Biochemist: We start with a nanobody designed against uL18, a protein of the bacterial large ribosomal subunit.

The target sequence is: MKRAQRQARIRGKISGTGQRPRLSVFRSGKHIFAQLINDEKGETLISGSDYDLKKGTKVERAGEVGEKLAASALKKKIKKAVFDRGGFRYHGRIKALAEGARKGGLEF

The starting nanobody is: QVQLVESGGGLVQVGGSLRLSCVVSGSFSGYGVMGWYRQAPGKRREMVADIFFSGFADYAGSVKGRFTISRDNAKKTSYLQMNNVKPEDTGVYYCRLLTSDSYWGQGTQVTVSS

Predicted starting complex, target first:
Amino acid sequence: MKRAQRQARIRGKISGTGQRPRLSVFRSGKHIFAQLINDEKGETLISGSDYDLKKGTKVERAGEVGEKLAASALKKKIKKAVFDRGGFRYHGRIKALAEGARKGGLEF
Amino acid sequence: QVQLVESGGGLVQVGGSLRLSCVVSGSFSGYGVMGWYRQAPGKRREMVADIFFSGFADYAGSVKGRFTISRDNAKKTSYLQMNNVKPEDTGVYYCRLLTSDSYWGQGTQVTVSS
């Protein structure tokens, strides 16, 4: 009991399932990354980044990552997510990725 | 309910041009990926082009540089401009909309003749 409670507390309050995975976002100075995670199985279902995107601003590329991630999710019948901004503020590239995912058809 | 209606198919000479249109009607948010797929007789339906809500486009290698996909979000319409067509472009062209569900049009025939 104590170990399971400590692990849940460390991971925080946002958790994803297979049908409603956690949209986890990480931003470095140069790149943005996102994953759809099933926390029940400890499994990444889909991932994306701007590593191979060469055109546009960092914000525009973040939006493209979001739209493409959403399209990949929908092809796998994943329609919904729970957004996890990972301690980043909801603006700039983080906001662009989330808005892109919504424009691509993912609901959260 | 969402409906997709293609138009603009027909006969076109090798090296010629043709423009396909797809209008989405019904209860449609405007979001999602619009695309064009094609199917030649005896072959599987293959992706030709996809266009995202923000205007980013992806193309099959066989059509890159010759075809251009665009979308008008206000009119809920996608377009496929086909230039410098080749005999291998012959087939039935299907409009696709990918949202929380996947929707297809009935298809429009494109026939490239010499």

How does it sit?

Structural biologist: Mostly against helices. Numbering each chain sequentially, without an antibody scheme, Tyr31 in the binder's CDR1 loop lies against target Arg102 and Lys103, and Gly32 shares a backbone hydrogen bond with Lys103. In CDR2, Phe52 covers target Glu67, Lys68 and Ala71, Phe53 meets Lys103, and Phe56 meets Glu64. Ser54 and the Phe53 backbone hydrogen bond to Glu67. In CDR3, Leu98 rests on target Leu74 and Lys75, while Ser100 and Asp101 engage Lys79 in a loop.

All the structures and binding outcomes we discuss are computed, not measured. Each variant is compared with the best design so far, the template.

Biochemist: Would swapping phenylalanine 52 to tyrosine and phenylalanine 53 to glycine tighten or loosen the grip?

Structural biologist: Loosen it, by prediction. Tyr52 covers the same patch, but Gly53 keeps only the backbone bond to target Glu67 and loses Lys103. Binder Phe56 gains contact with Glu67 and Lys68, yet Tyr31 leaves Arg102 and Gly32 loses its bond, so the ring at 53 may help seat CDR1.

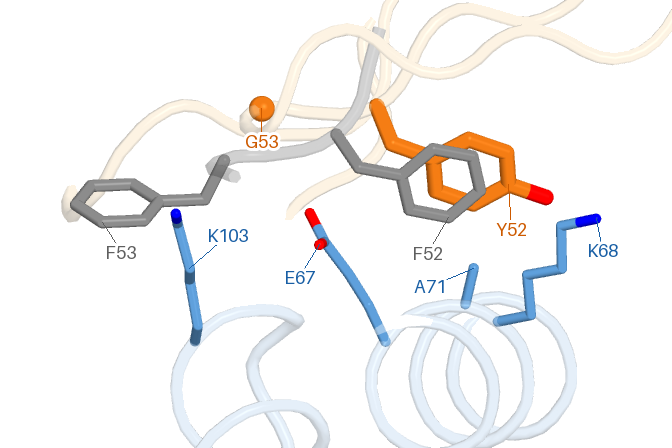
Phenylalanine 52 to tyrosine and phenylalanine 53 to glycine near target Glu67 and Lys103, with old side chains gray, new ones orange and target residues blue. In every panel, a dashed line is a polar contact in that particular model; some don't hold up in repeat predictions, and the text doesn't count them.

Biochemist: Are tyrosine 31 to phenylalanine and phenylalanine 56 to histidine likely to strengthen binding?

Structural biologist: No, they probably weaken it greatly. Position 31 loses its hydroxyl beside target Arg102 and Lys103, and the ring that meets Glu64 becomes smaller and more polar. The variant cannot be placed reliably, and neither swap can be blamed alone.

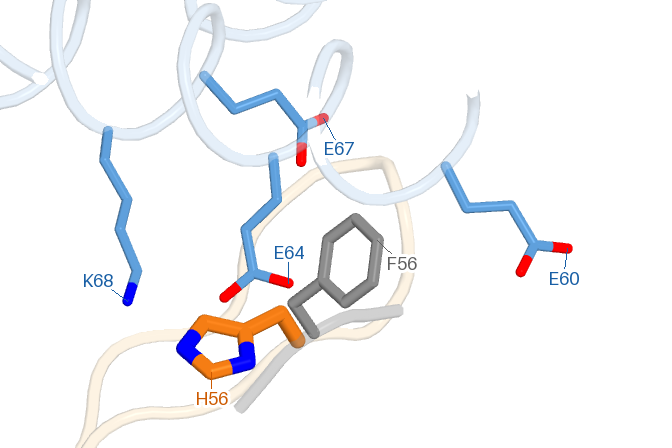
Phenylalanine 56 to histidine near target Glu60, Glu64, Glu67 and Lys68.

Biochemist: Is the variant with phenylalanine 52 to tyrosine and phenylalanine 56 to lysine a stronger binder than the template?

Structural biologist: No, it is predicted to be weaker. Tyr52 keeps the old contacts, and Lys56 still lies against target Glu64, adding a salt bridge. The contacts don't explain the loss, though an exposed charge pair may be worth less than a ring's broad surface.

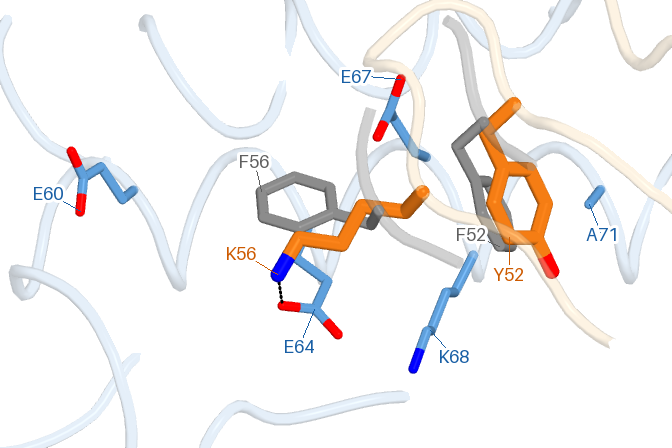
Phenylalanine 52 to tyrosine and phenylalanine 56 to lysine near target Glu64, Glu67 and Lys68.

Biochemist: Does binding survive leucine 98 to glycine intact?

Structural biologist: No, predicted binding weakens sharply, and no dependable arrangement emerges. Leucine offers a nonpolar surface to target Leu74 and the carbon stem of Lys75. Glycine removes that surface and may also make the loop floppier.

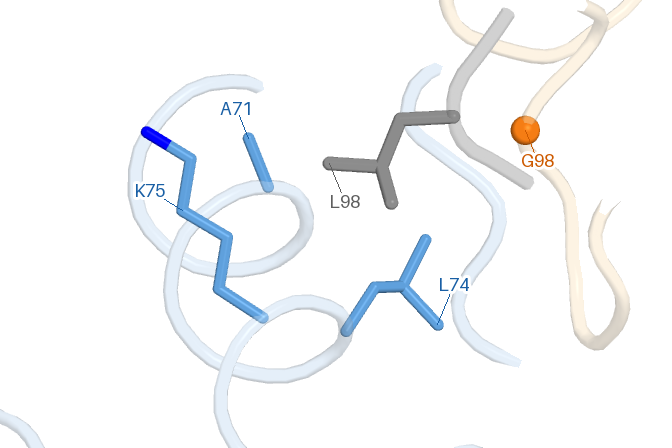
Leucine 98 to glycine near target Ala71, Leu74 and Lys75.

Biochemist: Would the nanobody bind better or worse after phenylalanine 53 to glycine alone?

Structural biologist: Much worse, the prediction says. The ring that meets target Lys103 is gone, and the binder's placement becomes uncertain. The same swap costs less alongside Tyr52, which hints that tyrosine there compensates somewhat.

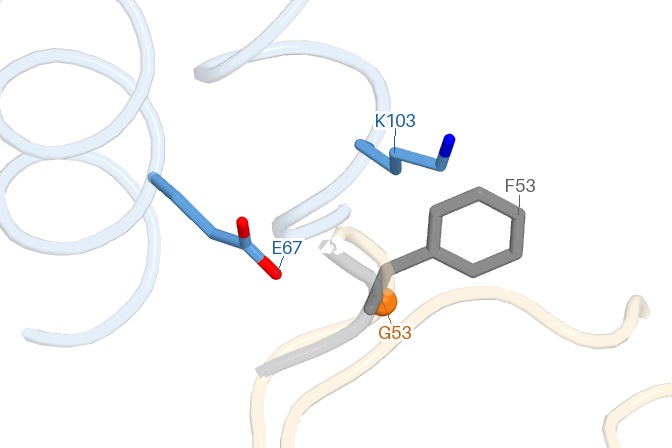
Phenylalanine 53 to glycine near target Glu67 and Lys103.

Biochemist: Judge the leucine 98 to alanine variant: does binding drop?

Structural biologist: Yes, computed binding drops steeply, again without a trustworthy fit. Alanine is nonpolar and less flexible than glycine, so the likelier problem for both is reach: a methyl group seems too short to cover target Leu74 and Lys75.

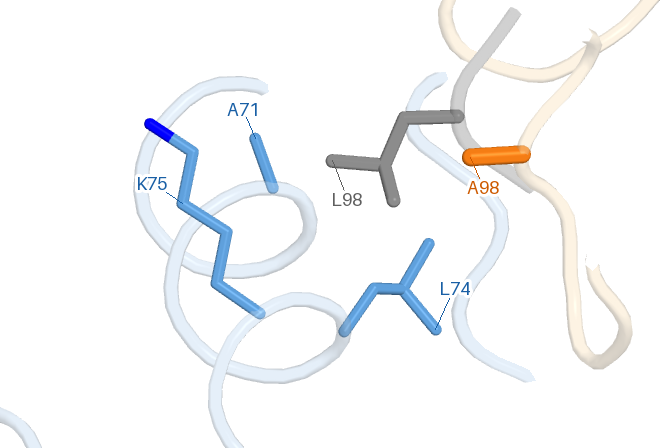
Leucine 98 to alanine near target Ala71, Leu74 and Lys75.

Biochemist: Would phenylalanine 53 to valine tighten or loosen the grip?

Structural biologist: Loosen it, as modelled. Val53 keeps the backbone bond to target Glu67 but misses Lys103. Elsewhere, binder Tyr31 loses Arg102, Leu98 loses Leu74, and Ser100 loses its bond to Lys79, while binder Asp58 comes close to the likewise negative Glu64. The smaller side chain apparently lets the whole interface shift.

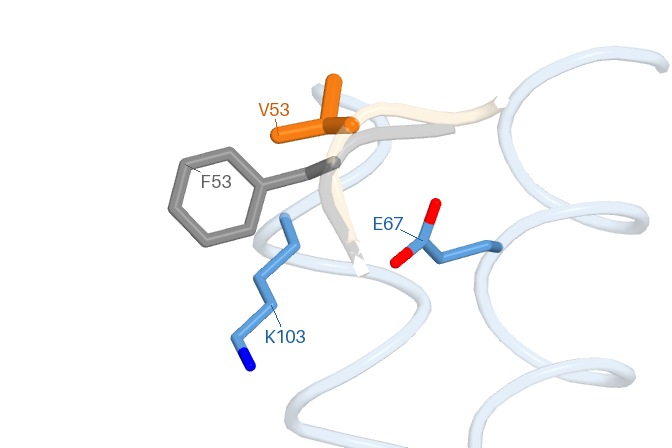
Phenylalanine 53 to valine near target Glu67 and Lys103.

Biochemist: Are phenylalanine 53 to glutamine and phenylalanine 56 to asparagine likely to strengthen binding?

Structural biologist: No, they are expected to weaken it severely. Amides could in principle hydrogen bond with target Lys103 and Glu64, but no convincing complex appears. Those charged residues may be better served by rings lying along their carbon stems.

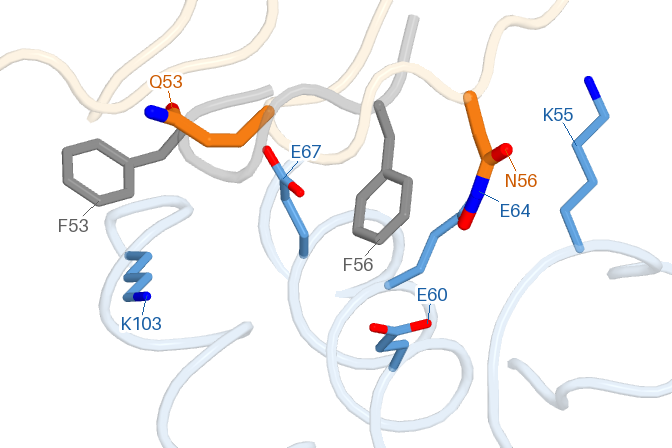
Phenylalanine 53 to glutamine and phenylalanine 56 to asparagine near target Glu64, Glu67 and Lys103.

Biochemist: Do tyrosine 31 to histidine and phenylalanine 52 to asparagine make a stronger binder than the template?

Structural biologist: No, a far weaker one by prediction, with no settled position. Both swaps shrink an aromatic side chain, one against target Arg102 and Lys103, the other over Glu67, Lys68 and Ala71. Lost nonpolar surface is a plausible cause, at either site or both.

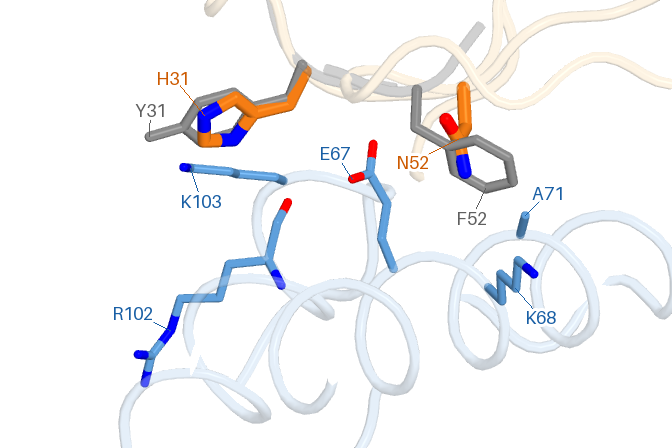
Tyrosine 31 to histidine and phenylalanine 52 to asparagine near target Glu67, Ala71, Arg102 and Lys103.

Biochemist: Does binding survive glycine 32 to tryptophan intact?

Structural biologist: No, modelled binding weakens. Trp32 loses the backbone bond to target Lys103 and finds no lasting contact. Binder Phe53 lets go of Glu67 and Lys103, and Tyr31 of Arg102. Phe56 gains Glu67 and Lys68, but binder Arg96 nears the positive Lys75. Glycine's smallness probably lets the two backbones meet.

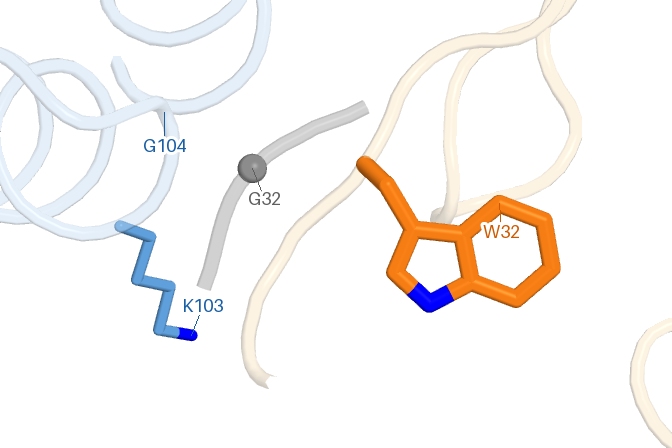
Glycine 32 to tryptophan near target Lys103 and Gly104.

Biochemist: Would it bind better or worse after phenylalanine 52 to alanine and serine 100 to threonine?

Structural biologist: Far worse, as computed, and the new contacts are too uncertain to read. Alanine removes the ring over target Glu67, Lys68 and Ala71, while threonine adds a methyl near Lys79. I suspect the missing ring, but this pair doesn't isolate it.

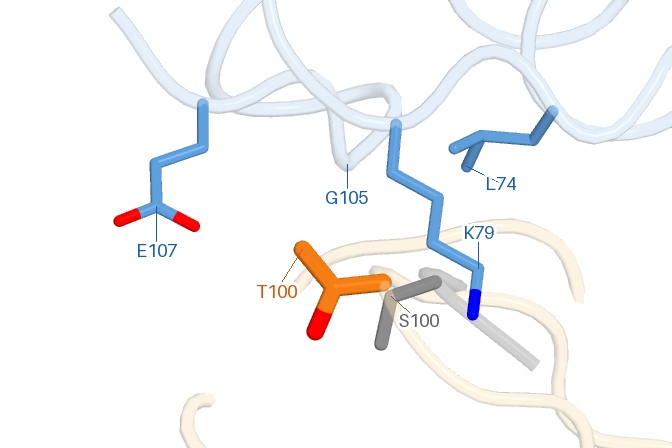
Serine 100 to threonine near target Leu74, Lys79, Gly105 and Glu107.

Biochemist: Judge valine 33 to threonine with phenylalanine 52 to histidine: does binding drop?

Structural biologist: Yes, predicted binding drops heavily, leaving no reliable placement. In the template, Val33 grazes target Ala71 and Phe52 lies on it. Both swaps add polarity around that small nonpolar residue, which may make the patch costlier to bury.

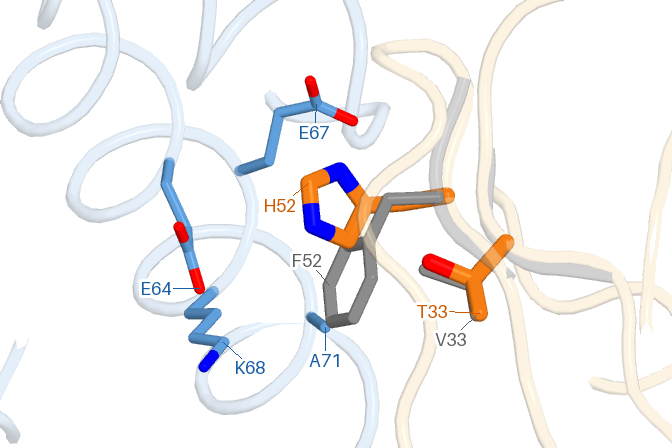
Valine 33 to threonine and phenylalanine 52 to histidine, laid onto the template's pose, near target Glu67, Lys68 and Ala71.

Biochemist: Would threonine 99 to serine tighten or loosen the grip?

Structural biologist: Tighten it, by prediction. Either residue only brushes target Leu74, and binder Ser100 stops resting against Lys79, so the contacts don't explain the gain. Perhaps losing a methyl lets CDR3 settle more comfortably. The Ser99 variant becomes the template.

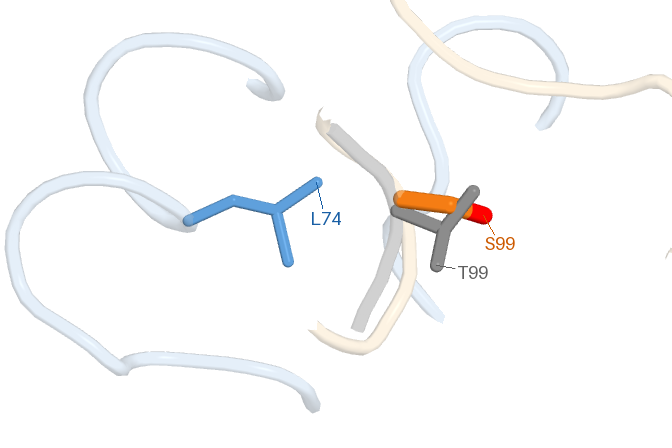
Threonine 99 to serine near target Leu74.

Biochemist: Are phenylalanine 52 to tyrosine and serine 102 to aspartate likely to strengthen binding?

Structural biologist: Yes, that is the prediction. Tyr52 keeps a ring over target Glu67, Lys68 and Ala71, and its hydroxyl may suit the charged surroundings. Binder position 102 makes no lasting contact before or after, although a negative charge could complement this lysine-rich surface from a distance. The credit can't be divided, and both swaps join the template.

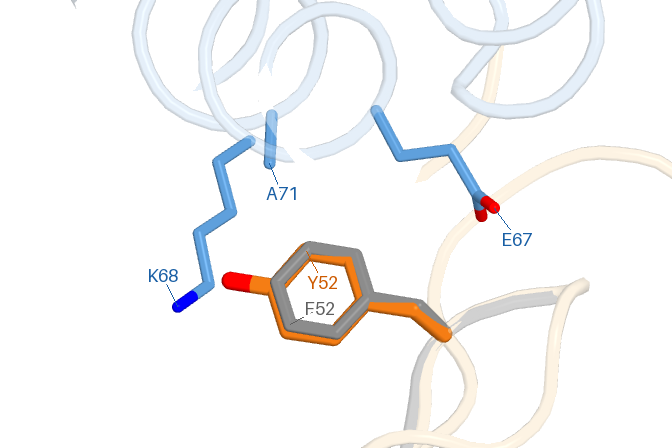
Phenylalanine 52 to tyrosine near target Glu67, Lys68 and Ala71.

Biochemist: Is the variant with tyrosine 31 to methionine and tyrosine 52 to phenylalanine stronger than this template?

Structural biologist: No, it is modelled as much weaker. Met31 only skims target Lys103, where tyrosine lies against both Arg102 and Lys103. Phe52 keeps Glu67 and Lys68 but loses Ala71. A flexible chain seems a poor substitute for the flat ring at 31, though the reversal at 52 may contribute.

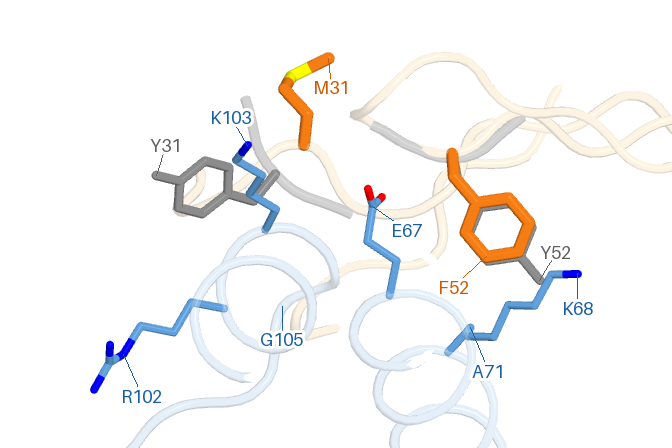
Tyrosine 31 to methionine and tyrosine 52 to phenylalanine near target Glu67, Ala71, Arg102 and Lys103.

Biochemist: Does binding survive valine 33 to tyrosine and leucine 98 to tyrosine intact?

Structural biologist: No, it is predicted to weaken greatly. Tyr33 now reaches target Ala71 and Lys75 properly, but Tyr98 holds only Lys75 and loses Leu74, and binder Phe56 loses contact with Lys68. Two bulky rings may crowd this stretch of helix and spoil the fit that leucine provides.

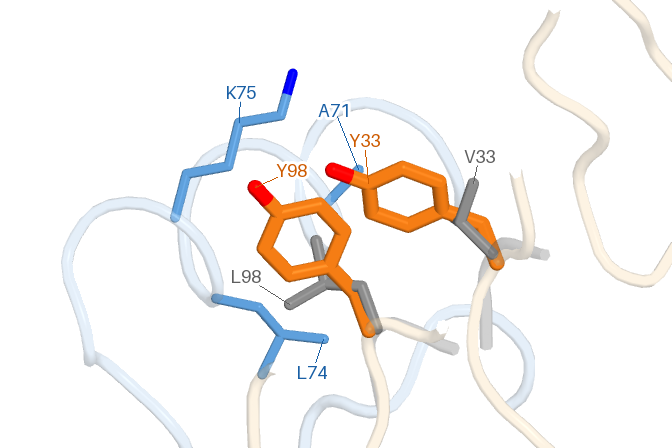
Valine 33 to tyrosine and leucine 98 to tyrosine near target Ala71, Leu74 and Lys75.

Biochemist: Would it bind better or worse after tyrosine 52 to phenylalanine and phenylalanine 53 to valine?

Structural biologist: Worse, going by the prediction. Phe52 again loses target Ala71. This time Val53 keeps both the Glu67 bond and the Lys103 contact, and binder Asp58 gains a salt bridge with Lys68. That apparently doesn't make up for the smaller side chains, so the template stays.

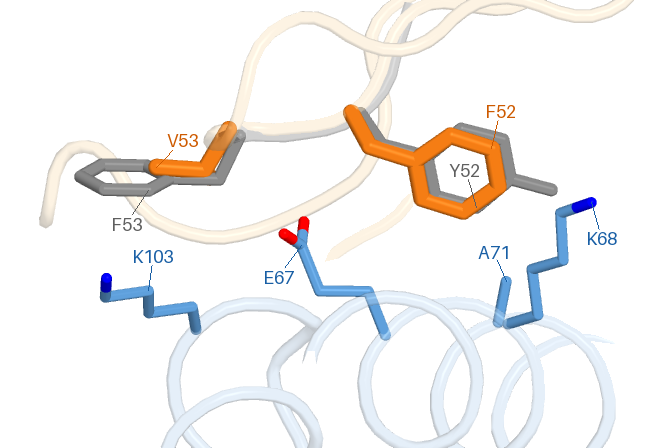
Tyrosine 52 to phenylalanine and phenylalanine 53 to valine near target Glu67, Lys68, Ala71 and Lys103.

Biochemist: Which design comes out best overall?

Structural biologist: The one carrying phenylalanine 52 to tyrosine, threonine 99 to serine and serine 102 to aspartate. It is predicted to bind far better than the start, with moderate confidence in the modelled interface.

Its sequence is: QVQLVESGGGLVQVGGSLRLSCVVSGSFSGYGVMGWYRQAPGKRREMVADIYFSGFADYAGSVKGRFTISRDNAKKTSYLQMNNVKPEDTGVYYCRLLSSDDYWGQGTQVTVSS

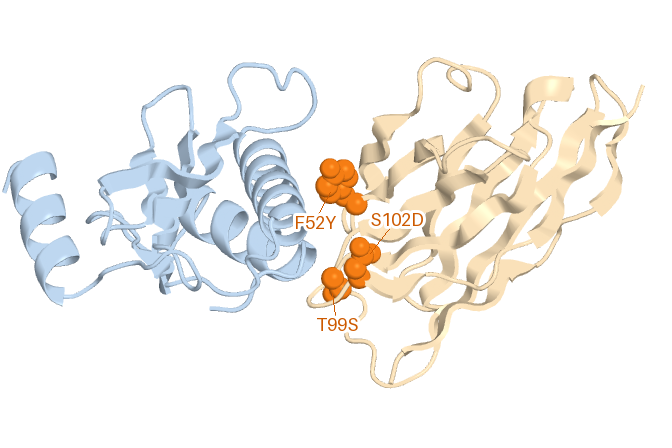
The whole final complex, with the target pale blue, the binder pale orange and the changed side chains Tyr52, Ser99 and Asp102 as orange spheres.

Biochemist: So what does this target want from a binder?

Structural biologist: The predictions favor aromatic rings laid along its long, charged side chains: binder Tyr31 on target Arg102 and Lys103, Tyr52 on Glu67, Lys68 and neighboring Ala71, Phe53 on Lys103, and Phe56 on Glu64, Glu67 and Lys68. They favor leucine at 98 for target Leu74 and Lys75, and glycine at 32 for the backbone bond to Lys103. The best design also keeps Ser54 bonded to Glu67 and Asp101 paired with Lys79, though no variant tests those two.

At the binder's edge, they favor serine at 99 and possibly aspartate at 102. They argue against trading the rings for small, flexible or strongly polar side chains, shortening Leu98, or adding bulk at 32 or at 33 and 98 together. Neither variant that gains a salt bridge while giving up a ring comes out ahead.